# Refining a nanobody against a gamma-glutamylcyclotransferase family protein

The starting design was a 112-residue nanobody, modelled with its three binding loops (CDRs) and part of its framework against helices and loops of a gamma-glutamylcyclotransferase family protein from a Vulcanimicrobiota bacterium.

Target sequence: MADAASWAHERDPERALLFIYGSLMRGFELYHYMMGATFIGQGRVQGTLVSLGRYPGLIAGAGDVHGELYQLEDPAQLEALDDLEEYDPERPEQSEYTRTEREIRLDDGRTCSAWVYIYNSDTKDCPVIVSGDWHRRGSIPSAP

Starting nanobody: EVQLVESGGGLVQAGGSLRLSCVASGISYDFNFAAWYRQPPGNERDWVATILSKGEFYADSVKGRFTVSRDNAKNTLYLQMNSLEPEDTATYYCWDFKGKIWGQGTLVTVSS

Predicted starting complex, target first:
Amino acid sequence: MADAASWAHERDPERALLFIYGSLMRGFELYHYMMGATFIGQGRVQGTLVSLGRYPGLIAGAGDVHGELYQLEDPAQLEALDDLEEYDPERPEQSEYTRTEREIRLDDGRTCSAWVYIYNSDTKDCPVIVSGDWHRRGSIPSAP
Amino acid sequence: EVQLVESGGGLVQAGGSLRLSCVASGISYDFNFAAWYRQPPGNERDWVATILSKGEFYADSVKGRFTVSRDNAKNTLYLQMNSLEPEDTATYYCWDFKGKIWGQGTLVTVSS
Repeated sequence: MADAASWAHERDPERALLFIYGSLMRGFELYHYMMGATFIGQGRVQGTLVSLGRYPGLIAGAGDVHGELYQLEDPAQLEALDDLEEYDPERPEQSEYTRTEREIRLDDGRTCSAWVYIYNSDTKDCPVIVSGDWHRRGSIPSAP
Repeated sequence: EVQLVESGGGLVQAGGSLRLSCVASGISYDFNFAAWYRQPPGNERDWVATILSKGEFYADSVKGRFTVSRDNAKNTLYLQMNSLEPEDTATYYCWDFKGKIWGQGTLVTVSS
């Protein structure tokens, strides 16, 4: 709900901030989607990380989900990422992920607002990644 | 329906050069976020190079030898490959990140 004018005045509209927590991170198979983006730092966003198998989902929760913050230098990257995440801004309720602004707390103490892809489907049968860190996904408890 | 068609492959001696082309058809088409991949015989596809409106990026194995470029007026993506090595032998594919489609590939064979 931030006003479009307020949001635009507080950042360069051509240079979106994006927080990632899964297969797009450095060292993962989809990192090449992030070529050309400027790495800002490591940080966390509030929520719960679940496993969808090959990739994670971020859902509502009180925990910390660890990831990486980037500044995108090219609007085409955001368009391609929306397509990768199956986010349609005209039909968010039908999207697999929705792109939503969230507060990010960087490890160096800075905070900022950034785009995050939030998983938009039922997760009741998905394992919770208790660490909140996709690097440590092998530590998933044998239950739920 | 968009189709990507790669061409320009062939047999070349080590140290030689080739230029690959990838032509998009079926619609007006901008390669604003696009890449080249290659699949060596018996191996998985590997990322080679990416082009964005603000820059070009390369896998370490091809830096300084390969150049990606585009001509959006011709709906064409290019890969200039210089100083070719036998390890560059592969089928080369173009990929458009927005369209999520592959071409049929073009075979490059680099002989010793």

Residues are numbered sequentially along each chain, without an antibody scheme. In CDR1, Phe33 lay on the target's helical Ala76, Gln77 and Ala80. CDR2 reached target Met35, Gly36, Glu73 and Asp74, while CDR3 met target His32, Tyr33 and Asp83. From the framework, Tyr37 hydrogen-bonded to target His32, and Trp47 covered target His32 and Met35.

All structures, and all effects on binding, came from computation rather than experiment. Each round changed the best nanobody so far, called the parent, and was compared with it.

## Round 1: Asn32 to Tyr, Lys54 to Asp

Asn32 in CDR1 had no stable partner, and Lys54 in CDR2 rested against target Glu73. The variant ranked lower and was dropped. It could not be placed reliably, though one possible cause was repulsion between the new aspartate and the target's acidic Glu73 and Asp74.

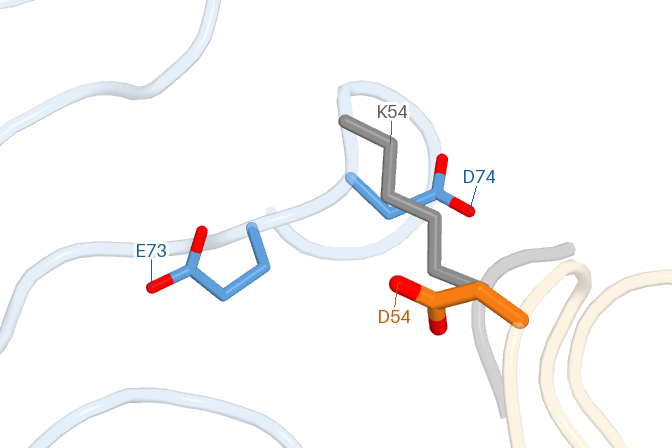
Lys54 to Asp near target Glu73 and Asp74, with the old side chain gray, the new one orange and target residues blue. In every panel, a dashed line is a polar contact in that particular model; the text goes by what most predictions agree on, which may be fewer bonds.

## Round 2: Trp95 to Phe

Trp95 in CDR3 only grazed target Tyr33. Phenylalanine was predicted to boost binding, and this design became the parent. The smaller ring settled against that tyrosine, perhaps because it fitted more easily. Target Met35 also exchanged its contact with binder Phe57 for one with Thr50.

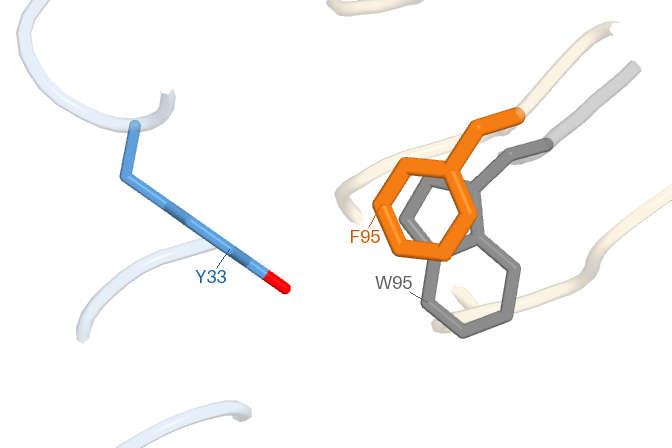
Trp95 to Phe beside target Tyr33.

## Round 3: Leu52 to Gly

Leu52 in CDR2 leaned on target Asp74. Removing its side chain was predicted to be tolerated, without benefit, so the parent stayed. Glycine hardly reached Asp74, and some packing elsewhere was lost. New contacts, including a salt bridge from binder Lys100 to target Asp83, may have compensated.

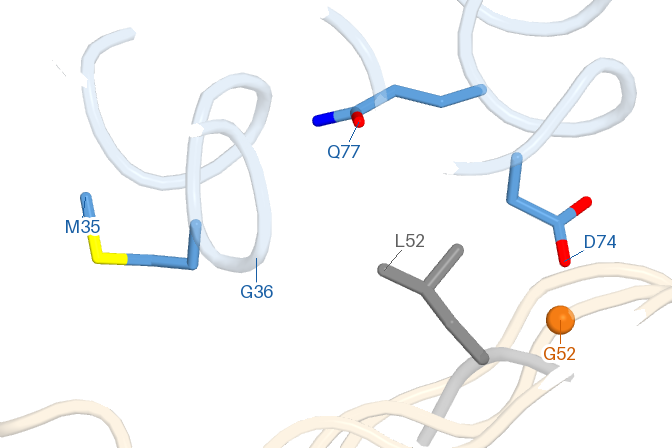
Leu52 to Gly near target Asp74 and Gln77.

## Round 4: Phe57 to Leu

Phe57 in CDR2 covered Gly36 in a target loop. Leucine was predicted to diminish binding and was not kept. It still touched Gly36, but glycine leaves the backbone exposed, and a flat ring probably covered that surface better than a branched chain.

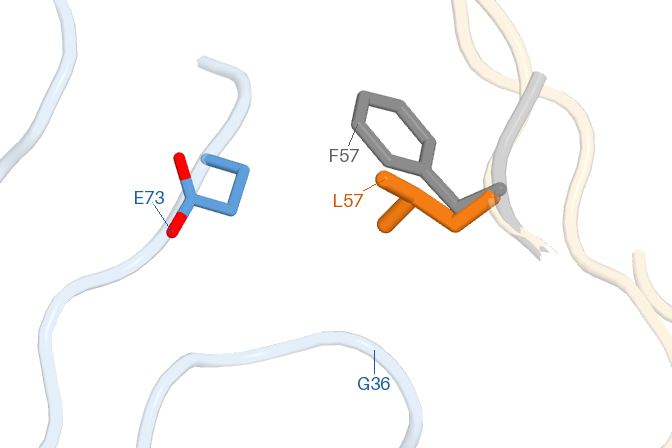
Phe57 to Leu near target Gly36 and Glu73, with the old binder laid onto the new pose.

## Round 5: Phe33 to Met, Leu52 to Phe

The binder's Phe33 contacted target Ala76, Gln77 and Ala80, and Leu52 contacted target Asp74. This pair ranked far lower and was discarded. No dependable binding arrangement emerged. Losing a ring at 33, adding bulk at 52, or both could have been responsible.

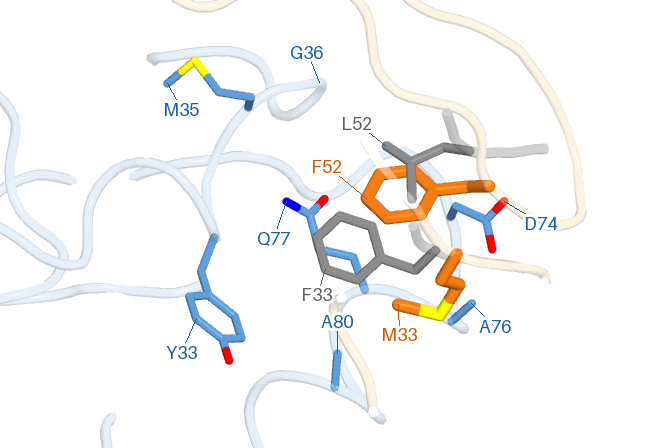
Phe33 to Met and Leu52 to Phe near target Asp74, Ala76, Gln77 and Ala80.

## Round 6: Phe33 to Tyr, Phe95 to Trp

Phe33 still lay on target Ala76, Gln77 and Ala80, while Phe95 touched target Tyr33. Together the changes were predicted to be advantageous, and both were carried forward.

The binder's new Tyr33 kept the helix contacts, whereas Trp95 had no lasting partner. Leu52, Phe57 and Phe97 gained contacts with target Gln77, Met35 and Ala80, respectively. With Trp95 restored, the design differed from the start only at position 33, which pointed to tyrosine as the useful change. It preserved the ring, although the contacts revealed no role for its hydroxyl.

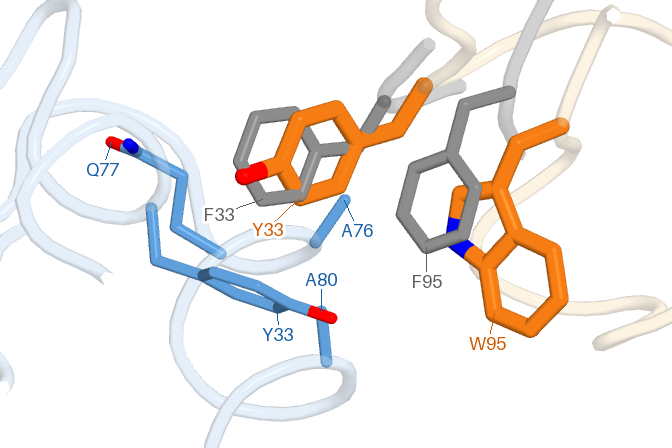
Phe33 to Tyr and Phe95 to Trp with target Tyr33, Ala76, Gln77 and Ala80.

## Round 7: Leu52 to Tyr, Ser53 to Leu, Phe97 to Asp

Leu52 touched target Asp74 and Gln77, Ser53 hydrogen-bonded to Asp74, and Phe97 in CDR3 sat against target Tyr33 and Ala80. The combination was predicted to be severely damaging and was rejected. Its position on the target was uncertain. Crowding in CDR2 or a charge placed in a nonpolar contact might have explained the loss.

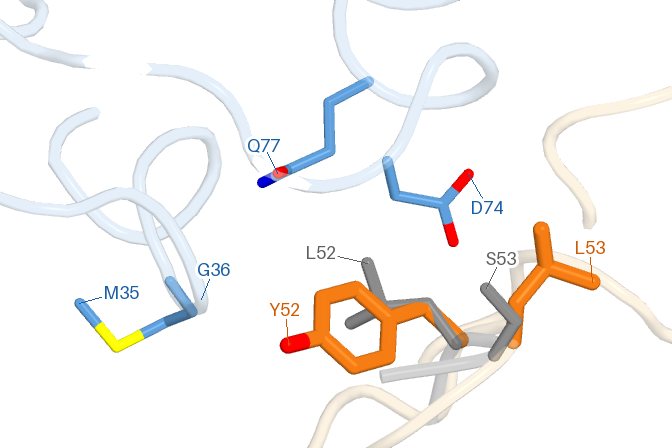
Leu52 to Tyr and Ser53 to Leu near target Asp74 and Gln77, with the variant laid onto the parent's pose.

## Round 8: Leu52 to Gly, Lys54 to Trp, Phe57 to Leu

Within CDR2, Leu52 met target Asp74 and Gln77, Lys54 met target Glu73, and Phe57 met target Met35 and Gly36. The variant ranked far below the parent, which was retained. Modelling gave no trustworthy complex. Leu57 had already been unfavorable alone, but its share of this loss could not be separated.

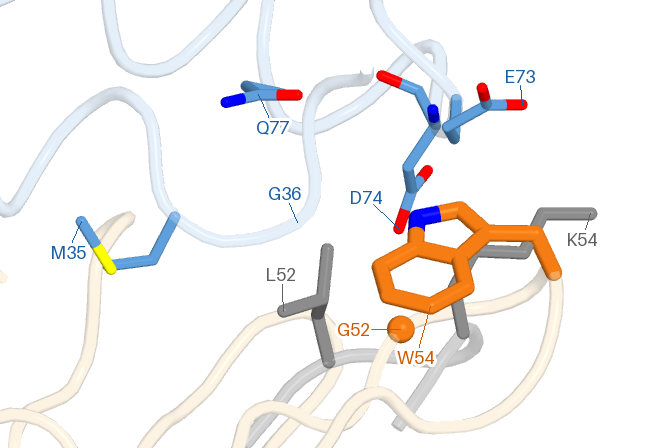
Lys54 to Trp and Leu52 to Gly near target Glu73, Asp74 and Gln77.

## Round 9: Asn32 to Tyr, Ser53 to Gly, Phe57 to Tyr

Asn32 lacked a consistent contact, Ser53 hydrogen-bonded to target Asp74, and Phe57 covered target Met35 and Gly36. This design ranked higher and became the parent.

Tyr32 hydrogen-bonded to target Asp74 and lay against it and Ala76, while Tyr57 preserved the loop contacts. Gly53 no longer held the target, and binder Tyr33 and Lys54 lost touch with target Gln77 and Glu73, respectively. Tyr32 may have taken over the serine's bonding role while adding surface, but no change was isolated.

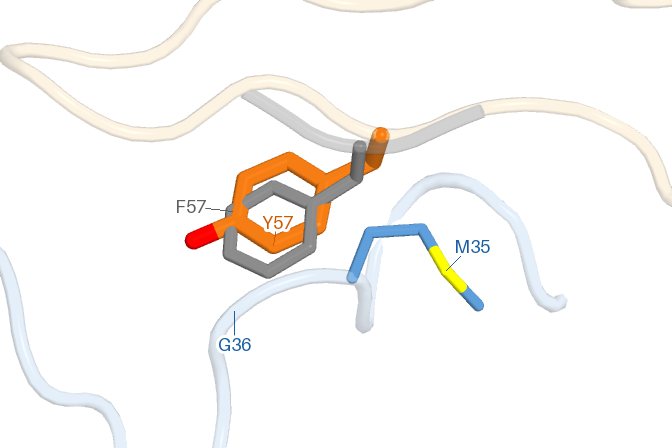
Phe57 to Tyr beside target Met35 and Gly36.

## Round 10: Leu52 to His

Leu52 rested on target Asp74 and Gln77. Histidine was predicted to diminish binding sharply, so leucine stayed. His52 hydrogen-bonded to target Asp74 and the Met35 backbone and still touched Gln77, but the nanobody shifted and its Tyr32 left target Ala76. Accommodating the polar ring probably cost more than the new bonds returned.

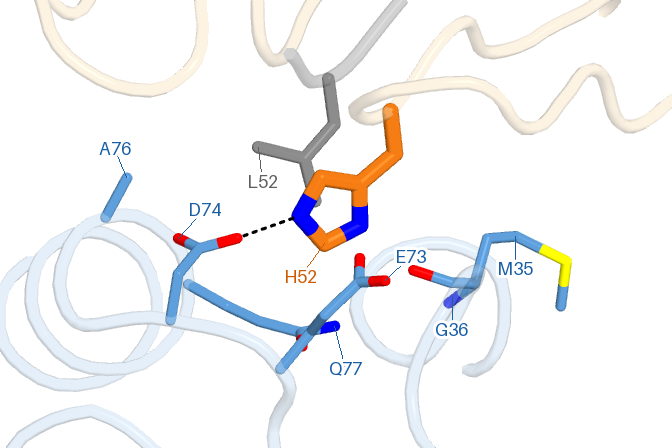
Leu52 to His among target Met35, Asp74, Ala76 and Gln77.

## Round 11: Tyr29 to Phe

Tyr29 in CDR1 made no persistent contact with the target. The ranking was essentially unchanged, and the parent was kept. Phe29 also lacked a partner, suggesting that the hydroxyl mattered little, although binder Tyr33 regained contact with target Gln77.

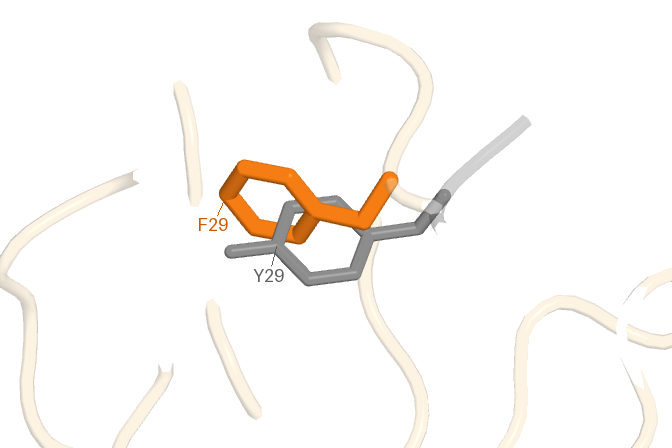
Tyr29 to Phe, with no target residue close enough to draw.

## Round 12: Tyr57 to Arg, Phe97 to Met, Lys100 to Arg

Tyr57 lay over target Met35 and Gly36, Phe97 against target Tyr33 and Ala80, and Lys100 in CDR3 beside target Asp83. A far lower ranking ruled this variant out. It found no well-defined placement, possibly because both aromatic rings had given way to flexible chains.

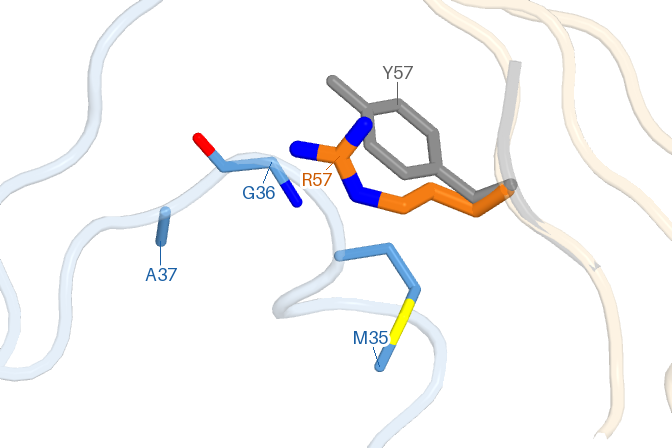
Tyr57 to Arg near target Met35, Gly36 and Ala37, with the variant laid onto the parent's pose.

## Round 13: Tyr32 to Leu, Phe97 to Ile

Tyr32 engaged target Asp74 and Ala76, and Phe97 engaged target Tyr33 and Ala80. The changes were predicted to be highly damaging and were not adopted.

Leu32 touched target Ala76, Glu79 and Ala80, and Ile97 touched target Tyr33, Asp83 and Leu84. CDR3 gained hydrogen bonds and a salt bridge from Lys98 to target Asp83. These apparently could not offset losing the rings and the hold of positions 32 and 52 on target Asp74.

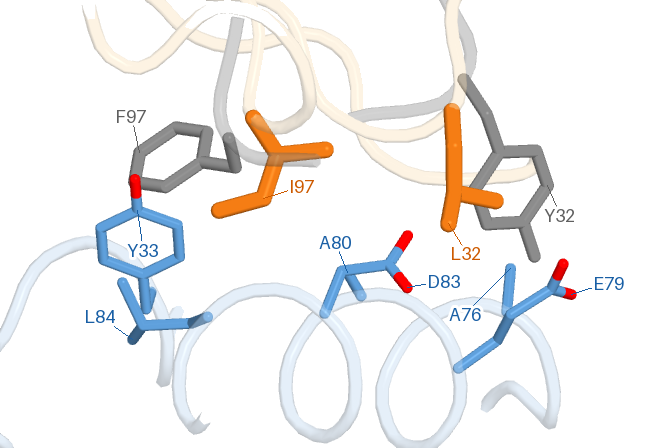
Tyr32 to Leu and Phe97 to Ile near target Tyr33, Ala76, Ala80 and Asp83, with the old binder laid onto the new pose.

## Round 14: Tyr33 to Phe, Phe97 to Met

The binder's Tyr33 covered target Ala76 and Ala80, while Phe97 spanned target Tyr33 and Ala80. The pair ranked much lower and was set aside. Phe33 kept both alanines and added target Gln77, but Met97 reached only target Tyr33. Reversing the gain of round 6 and thinning the packing at 97 may both have contributed.

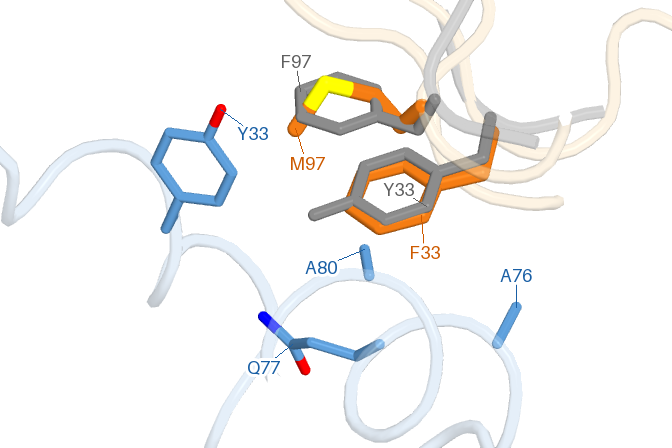
Binder Tyr33 to Phe and Phe97 to Met with target Tyr33, Ala76, Gln77 and Ala80.

## Round 15: Tyr33 to Met

In the parent, binder Tyr33 lay across target Ala76 and Ala80. Methionine was predicted to diminish binding greatly, and tyrosine remained. Met33 touched target Gln77 and Ala80 but missed Ala76. Small alanines leave a shallow helix surface, which a broad ring probably covered better than a narrow, flexible chain.

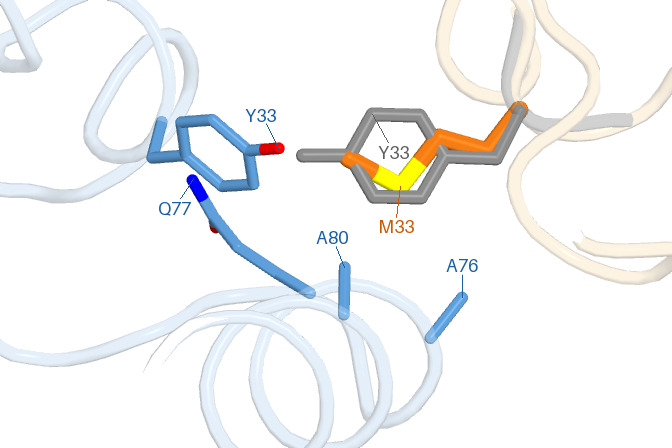
Binder Tyr33 to Met near target Ala76, Gln77 and Ala80.

## Round 16: Tyr33 to Trp, Tyr57 to His

Binder Tyr33 contacted target Ala76 and Ala80, and Tyr57 contacted target Met35 and Gly36. The variant ranked far lower, leaving the parent in place. No reliable complex was obtained. Both replacements were aromatic, so ring size or polarity probably mattered at one or both sites.

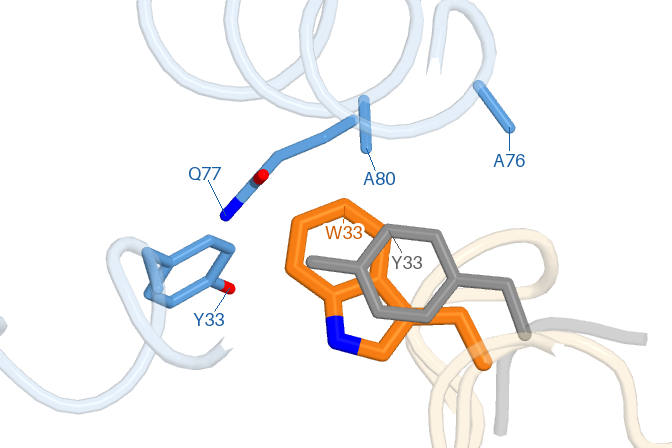
Binder Tyr33 to Trp near target Ala76, Gln77 and Ala80.

## The resulting design: Asn32 to Tyr, Phe33 to Tyr, Ser53 to Gly, Phe57 to Tyr

The best design came from round 9 and ranked far higher than the start. Its confidently predicted interface also included a salt bridge from framework Glu44 to target Arg54.

Final nanobody: EVQLVESGGGLVQAGGSLRLSCVASGISYDFYYAAWYRQPPGNERDWVATILGKGEYYADSVKGRFTVSRDNAKNTLYLQMNSLEPEDTATYYCWDFKGKIWGQGTLVTVSS

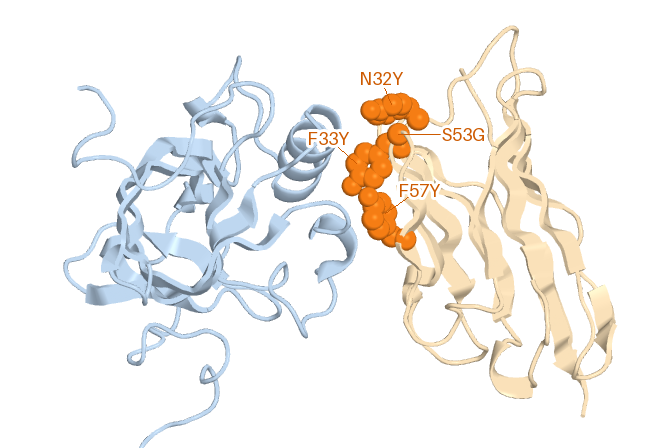
The final complex, with the target pale blue, the binder pale orange and side chains that differ from the start as orange spheres.

## What this target wants from a binder

The predictions favored six-membered aromatic rings on the binder: tyrosine at 33 over target Ala76 and Ala80, and phenylalanine or tyrosine at 57 over target Met35 and Gly36. They also favored Tyr32 bonding to target Asp74 and Phe97 against target Tyr33 and Ala80, although those positions were varied only in combinations. Leu52 suited target Asp74 and Gln77, with glycine tolerated in an earlier parent. Lys100 met target Asp83, and the unvaried framework residues Tyr37, Glu44 and Trp47 completed the interface.

The predictions disfavored methionine at 33, leucine at 57, histidine at 52 and every combination that replaced Phe97. Extra hydrogen bonds and salt bridges did not rescue designs that shifted the nanobody or gave up its aromatic packing.